# A helical minibinder for translation machinery-associated protein 22

The target is translation machinery-associated protein 22 from a flowering plant (Magnoliopsida), and the sequence used may cover just one domain.

Target sequence: MCVVFAGGASASSKTEEVKRLPGGKLKKKDKQEVIIEKIVRNKRKCVTVVKGLDLFGVKLSDASKKLGKKFATGASVVKGPTEKEQIDVQGDISYDVVDFITATWPDVPESAVYFIEDGRKVAAA

Starting binder, 63 residues: SEKERRIERYERISARILDMTFYRAMEYNDAGEKERGQMYYELHVRLSEIFNEFIEEMEAADQ

Computed backbone of the complex, before any changes:
């Protein structure tokens, strides 16, 4: 049985503390990388997660719309388990997404793009 | 096999439900209702986990 949700709060304990603590400086600055991960929902459905475009100054809402349009699918900005925003794109767009990203946002070099395979970062190039 | 056909049917129905929750989350997010959008996204993820759990049980069953 799913836990009763109180508004937009997660069922996990992570929702009690916002990452706005006075010691936020202690968080390491995120490395400027774009991480692409295919997540299977079931054998018929997967989501391609694109993380890190905001680290290059890209507006995620704009990027989400461009990805959805380019790949003719649904795309949305969501908050992942680490409470960081990411773009979830319906389907597997892995084959063409790197070229699209680097062409659309020139500040994102191909050398900064990685896939996740078996829980490990793998260079896209 | 009959087991494989049942699992495929279940996956087709489950996929439709997963689509509904994904696109509902997207609709709310596009409308600027990010709290509701996030709720439907988390539901989408949780339902995916539940459906896969049941499929795993079906695959393990000797029926």
């Amino acid at each position: 049985m799913c836990v009763v949700f109180a508004g937009g709060a997660s069922a996990s304990s992570k929702t009690e503390e916002v990452k706005r603590l006075p010691g936020g400086k202690l968080k390491k600055k995120d490395k400027q990388e774009v991480i692409i991960e295919k997540i299977v929902r079931n054998k018929r459905k997967c989501v391609t997660v694109v993380k890190g475009l905001d680290l290059f100054g890209v507006k995620l809402s704009d990027a989400s719309k461009k990805l959805g349009k380019k790949f003719a699918t649904g795309a949305s900005v969501v908050k992942g388990p680490t409470e960081k925003e990411q773009i979830d794109v319906q389907g597997d767009i892995s084959y063409d997404v790197v070229d699209f990203i680097t062409a659309t946002w020139p500040d994102v070099p191909e050398s900064a793009v990685y896939f996740i395979e078996d829980g490990r970062k793998v260079a896209a190039a | 096999s009959e087991k494989e056909r049942r699992i495929e049917r279940y996956e087709r129905i489950s996929a439709r439900i997963l689509d509904m929750t994904f696109y509902r989350a997207m609709e709310y997010n596009d409308a600027g209702e990010k709290e509701r959008g996030q709720m439907y996204y988390e539901l989408h993820v949780r339902l995916s986990e539940i459906f896969n759990e049941f499929i795993e049980e079906m695959e393990a069953a000797d029926q």

The site on the target includes a basic stretch, R41 to K45, that turns through a loop. It continues over the loop residue G74, the strand from A75 to K79, and the strand bearing D88 and Q90. The binder lays two helices against this surface.

All structures and binding outcomes here are computed, not measured. Each design makes substitutions in the best binder so far, called the parent, and is compared with it.

## The face of helix 1

Q: Would F22G+A25F be expected to hurt the binder's grip on the target?

A: Yes, predicted binding weakens greatly. In the parent, binder F22 rests against target G74, D88 and Q90, while binder A25 only grazes target S76. The design has no reliable pose, so its contacts are unknown. Glycine removes a broad packing surface and can loosen a helix, and a ring at position 25 may crowd the target. Either could be responsible.

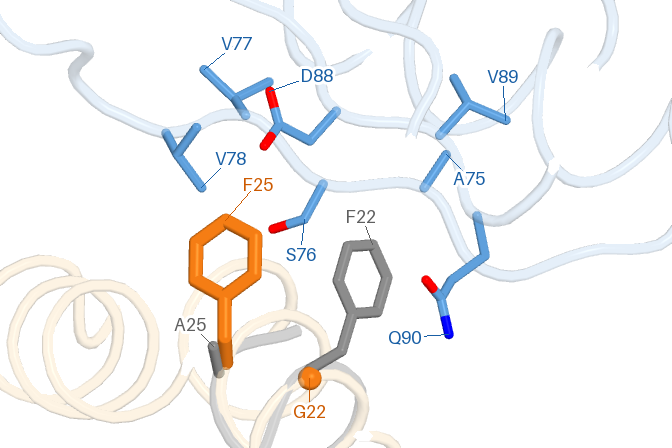
F22G+A25F laid onto the parent's pose near target S76, D88 and Q90, with old side chains gray, new ones orange and target residues blue, as in all close-ups. Here and below, any dashes link polar atoms that lie close in one sampled model; the text goes by what most predictions agree on, which may be fewer bonds.

Q: Relative to the parent, is E8D+D62P predicted to bind more tightly or more loosely?

A: More tightly. On helix 1, E8 hardly reaches target R44, but the shorter D8 forms a salt bridge with it. The charge is unchanged, so the carboxylate is probably better placed. Binder position 62, in the tail, makes no lasting contact as aspartate or proline, though an indirect contribution is possible. Both substitutions carry forward into the new parent.

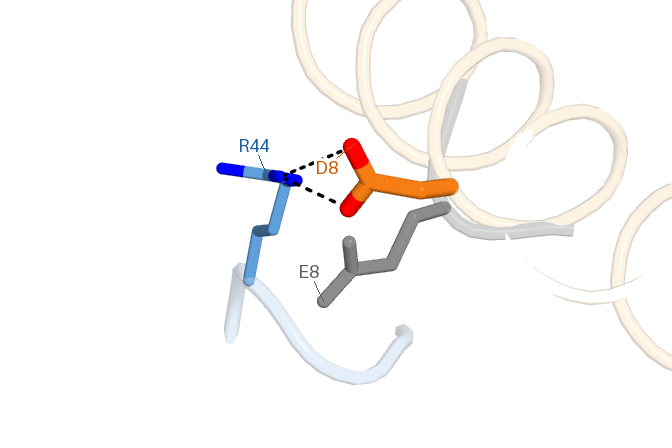
E8D beside target R44.

Q: Does E11N+A25M leave the target more firmly bound in the model?

A: No, far less firmly. Binder E11 lies against target K43 and makes hydrogen bonds involving the backbone at target N42 and K43. Binder A25 has no stable contact in this parent. Asparagine removes a negative charge beside a basic loop and methionine adds bulk, but without a dependable pose the cause remains open.

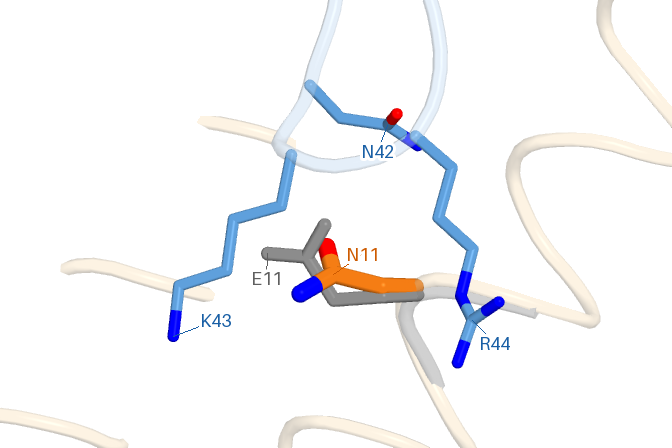
E11N on the parent's pose, by target N42, K43 and R44.

Q: How does Y23L+M26L stack up against the parent on predicted binding?

A: Far behind it. Binder Y23 hydrogen bonds to the backbone of target G74 and packs against G74 and Q90, whereas L23 holds no steady contact. Binder M26 spans target G74, A75 and S76, but L26 keeps only S76. Glycine leaves its backbone accessible, and leucine probably covers this patch poorly, lacking both tyrosine's hydroxyl and methionine's reach.

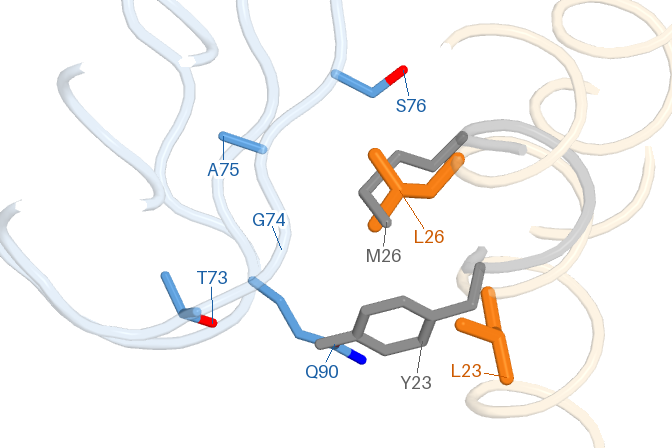
Y23L+M26L beside target G74, A75, S76 and Q90.

Q: Is predicted binding enhanced by L18W+D19Y?

A: No, it is sharply diminished. Binder L18 only brushes target R41 and N42, while binder D19 forms a salt bridge with target K45 and a hydrogen bond to Q90. No convincing pose emerges for the design. Tyrosine cannot replace the charge pairing, and neighbouring large rings may not fit here.

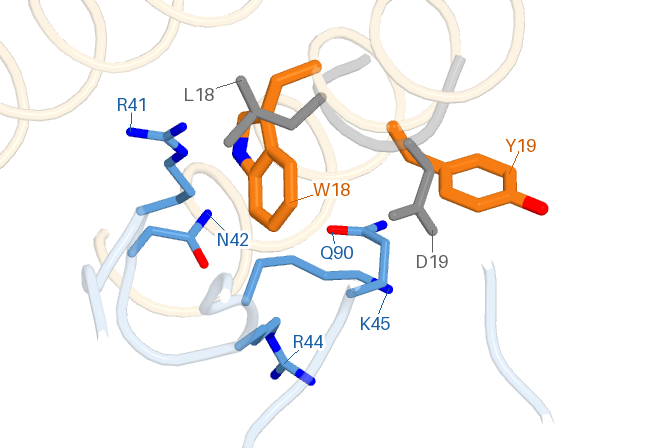
L18W+D19Y on the parent's pose, near target R41, N42, K45 and Q90.

Q: What is the predicted impact of A15G+A25M on the bound state?

A: It is essentially unaltered. Binder A15 packs against target R44 and K45, while G15 just skims N42 and K45. M25 gains contact with target V78, but binder Y23 loses its bond to target G74 and its packing on Q90, and binder M26 leaves target S76. Gains and losses may cancel. Methionine at 25 is evidently tolerable in this pairing, but the parent stays.

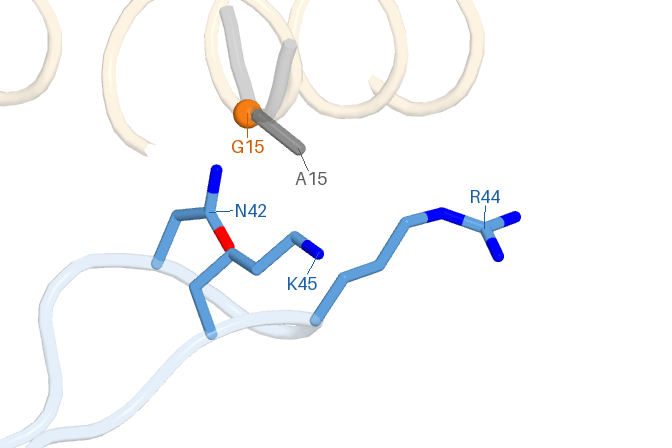
A15G beside target N42, R44 and K45.

## Where both helices meet the strands

Q: Would Y23T+V45E hurt the binder's modelled grip?

A: Yes, it would weaken it severely. On helix 2, V45 scarcely meets target R41, whereas E45 packs against it and forms a salt bridge. Binder Y41 also gains a hydrogen bond to that arginine. However, T23 loses the tyrosine's hold on target G74 and Q90. The new charge pair may be too little compensation, or may carry a cost of its own.

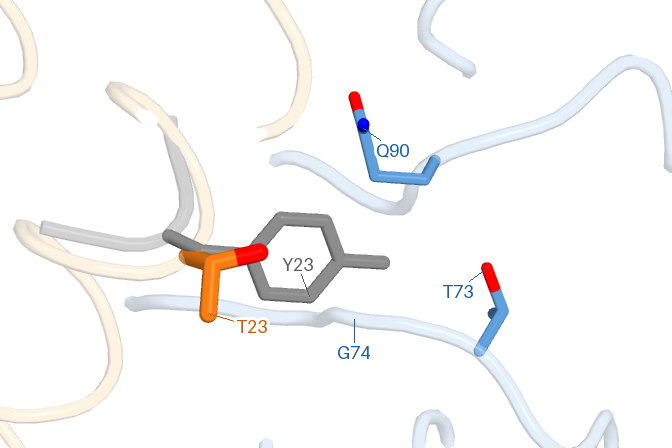
Y23T beside target T73, G74 and Q90.

Q: Is F22V+Y23F a tighter or a looser binder in the prediction?

A: Much looser. The parent's adjacent rings both cover target G74 and Q90, and the design cannot be placed with confidence. Valine is smaller than phenylalanine and less suited to a helix, while F23 lacks the hydroxyl that could bond to the target backbone. Both are plausible liabilities.

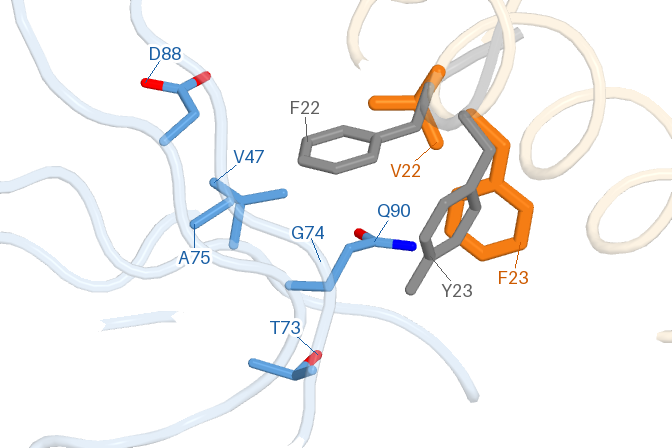
F22V+Y23F on the parent's pose, near target G74, D88 and Q90.

Q: Is the target expected to be held more firmly with D19K+Q38F?

A: No, much less firmly. The model finds no trustworthy pose. K19 puts a positive charge where aspartate pairs with target K45, which probably causes repulsion. On helix 2, Q38 lies against target K79 and hydrogen bonds to its backbone, a bond that a phenylalanine side chain cannot make.

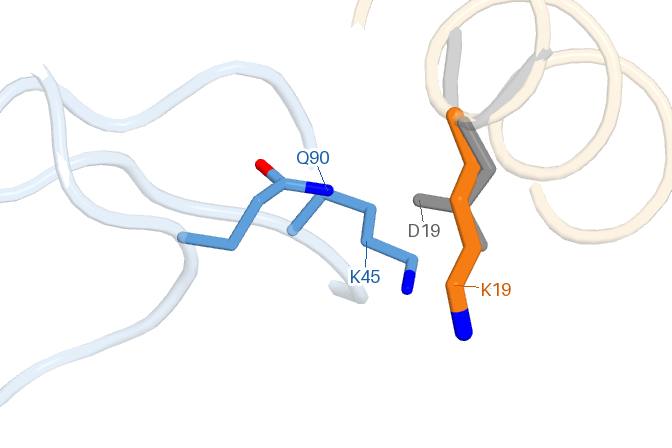
D19K on the parent's pose, facing target K45 and Q90.

Q: Where does F22W+Y41F stand against the parent on computed binding?

A: Well behind it, by a large margin. Binder Y41 packs against target V78 and D88 and hydrogen bonds to D88, which binder F22 also touches. Both positions stay aromatic, yet the pose becomes uncertain. Tryptophan may be too large for the space at 22, although the change at 41 cannot be separated from it.

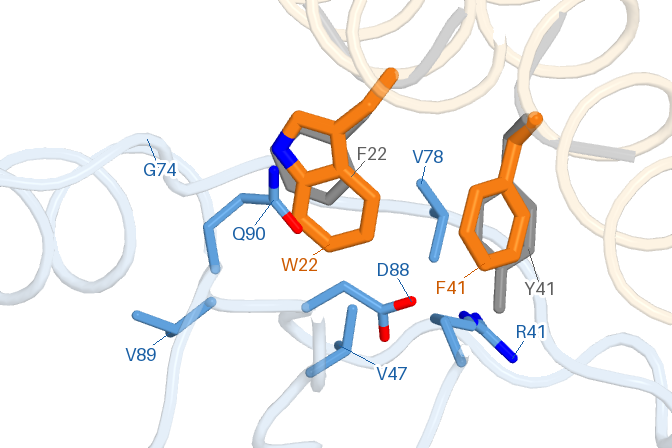
F22W+Y41F on the parent's pose, near target G74, V78, D88 and Q90.

## Along the basic stretch

Q: Does D8T+V45A enhance predicted binding?

A: No, it diminishes it greatly. No credible pose remains. Threonine cannot keep binder D8's salt bridge to target R44, and alanine trims a valine that only grazes target R41. The lost charge is a plausible cause, but the starting design holds a pose without that bridge, so it may not be the whole explanation.

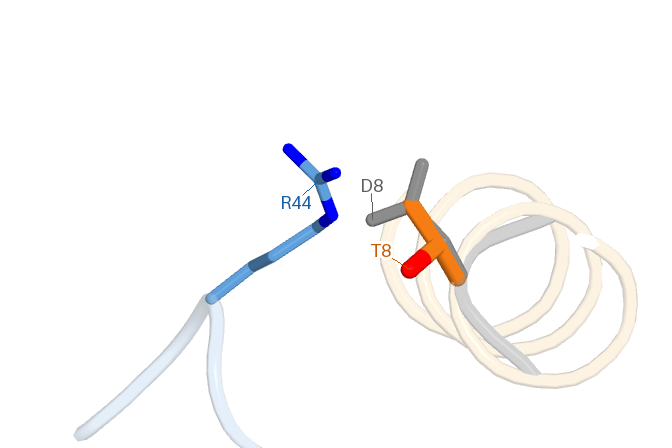
D8T on the parent's pose, beside target R44.

Q: How does E11N+A15G affect the modelled bound state?

A: It stabilises it. N11 keeps the glutamate's contacts with target N42 and K43 and adds packing against R44. G15 gives up alanine's packing for a light touch on target N42 and K45. Meanwhile, binder S14 gains a hydrogen bond to target N42, and binder L18 packs against it too.

Smaller side chains may let helix 1 settle closer to this loop. Neither substitution gives a gain when paired with A25M, so the partner appears to matter. This design becomes the parent.

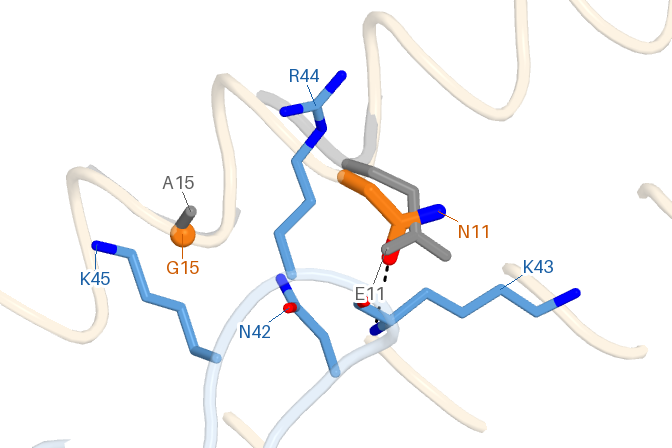
E11N+A15G beside target N42, K43, R44 and K45.

Q: Would D19T+E59Q be predicted to hurt the grip on the target?

A: Yes, it would weaken binding drastically. Binder D19 pairs with target K45, and E59 on helix 2 pairs with target K43. Both replacements are polar but neutral, and the design lacks a reliable pose. The result suggests that polarity cannot stand in for charge at one or both positions.

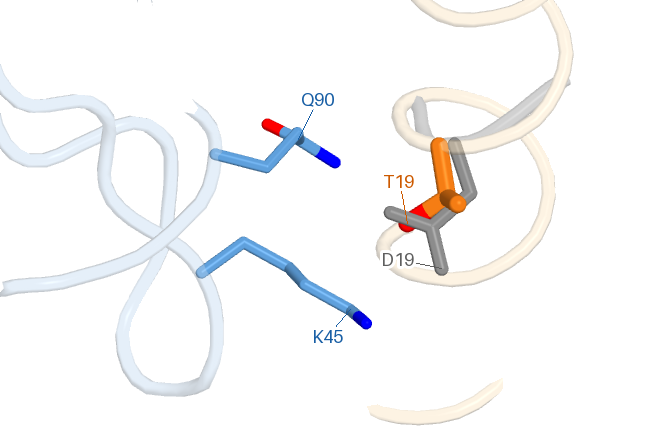
D19T on the parent's pose, by target K45 and Q90.

Q: Compared with the parent, is F22L+N52R expected to be tighter or looser?

A: Far looser. Binder F22 now touches target V47 as well as G74, D88 and Q90, and N52 on helix 2 hydrogen bonds to the backbone of target R41. The design's placement is unresolved. Leucine lacks the flat ring, and arginine brings a long, positive side chain to an already basic stretch. Either could spoil the fit.

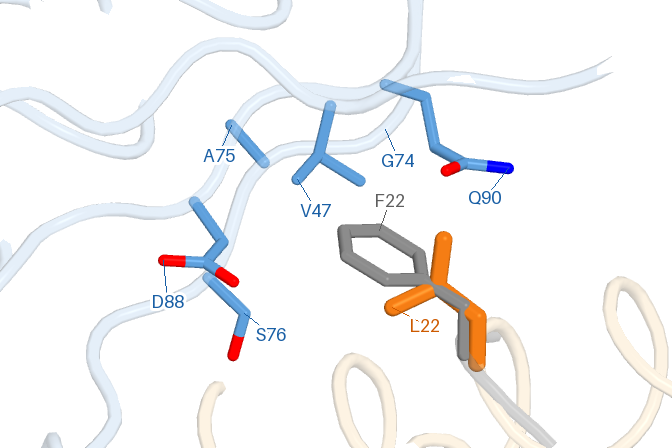
F22L on the parent's pose, near target V47, G74, D88 and Q90.

## The aromatic contacts and helix 2

Q: Does F22H+Y41H leave the target bound more firmly, according to the model?

A: No, far less firmly. Smaller, more polar rings replace the binder residues lying over target V47, G74, V78, D88 and Q90, and no pose is well supported. Every replacement of F22 has fared badly, which suggests a need for phenylalanine's size and nonpolar face, though each comes with a second substitution.

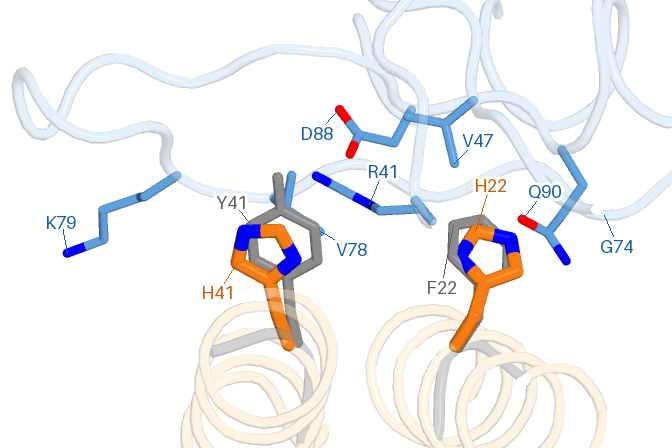
F22H+Y41H on the parent's pose, near target V47, V78, D88 and Q90.

Q: How does Y23L+Y41S compare with the parent on predicted binding?

A: It falls far behind. L23 loses target G74 and only brushes Q90. S41 keeps contact with target V78 but lets go of D88. Binder F22 gains packing on target A75 and V89, evidently without making up the difference. Y23L again accompanies a large loss, pointing to the tyrosine's importance without isolating it.

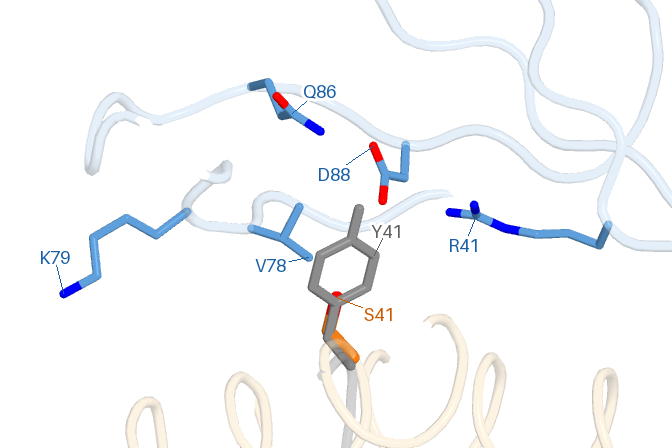
Y41S near target R41, V78 and D88.

Q: Is binding enhanced by Y41F+V45Y in the prediction?

A: No, it is greatly diminished. F41 leaves target D88 and lies on S76 and V78, while Y45 packs against target R41 and takes over the hydrogen bond to D88. Elsewhere, binder D19 loses its packing on target K45, binder M26 leaves target S76, and binder H44 loses its bond to target R41. The added bulk may displace neighbouring contacts.

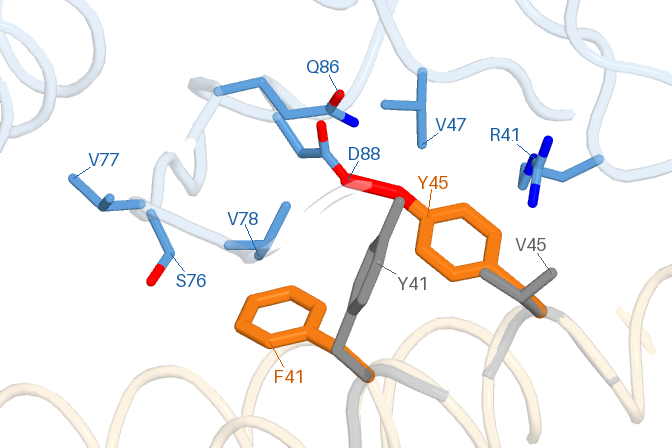
Y41F+V45Y near target R41, S76, V78 and D88.

Q: What does Y41H+I55A do to the computed bound state?

A: It stabilises it. H41 keeps the packing on target V78 but drops the contacts with D88. Binder position 55, on helix 2, has no steady target contact before or after, and binder N11 loses its hold on target K43. These contacts do not explain the gain. They do show that a bond from position 41 to target D88 is dispensable here. Both substitutions are kept.

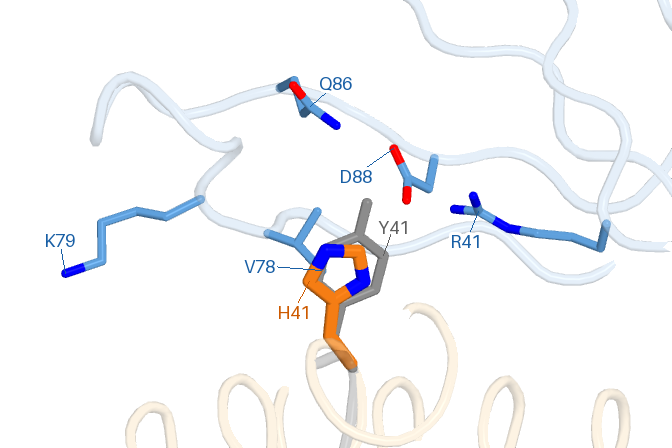
Y41H near target R41, V78 and D88.

## The whole interface

That last design is the best overall, with a confidently modelled interface and predicted binding far better than the start. It carries E8D+E11N+A15G+Y41H+I55A+D62P.

Final binder: SEKERRIDRYNRISGRILDMTFYRAMEYNDAGEKERGQMYHELHVRLSEIFNEFAEEMEAAPQ

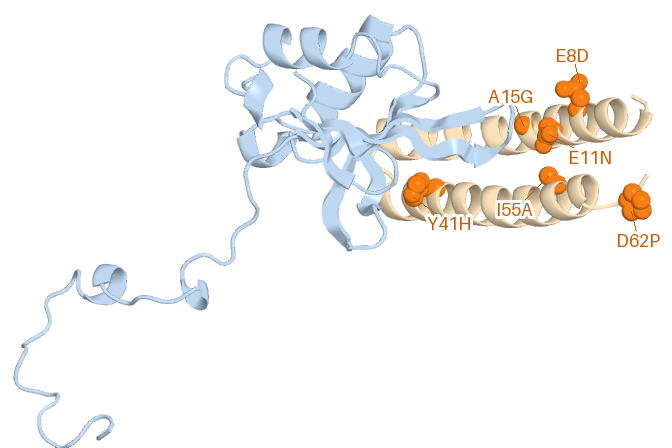
The final complex, with the target pale blue, the binder pale orange and side chains that differ from the start as orange spheres.

Since substitutions always come in pairs, the preferences at single positions are inferences. At the centre, the predictions favor binder F22 over target V47, G74 and D88 to Q90, with Y23 bonding to the target's G74 backbone and M26 lying along target G74 to S76. Designs replacing these residues all fare much worse.

Along the basic stretch, they favor acidic partners: binder D8 for target R44, D19 for K45 and E59 for K43. The compact pair N11 and G15 suits the loop, with binder S14 and L18 meeting target N42.

Polar binder residues line the rest of the site. H44, S48 and N52 hydrogen bond to target R41, while N29 and Q38 bond to the backbone of target V77 and K79, respectively. Histidine at binder position 41, alongside A55, serves against target V78.

The predictions argue against neutralising or reversing the binder's acidic partners, changing the rings at 22 and 23, or replacing V45, even when the replacement makes an attractive new contact.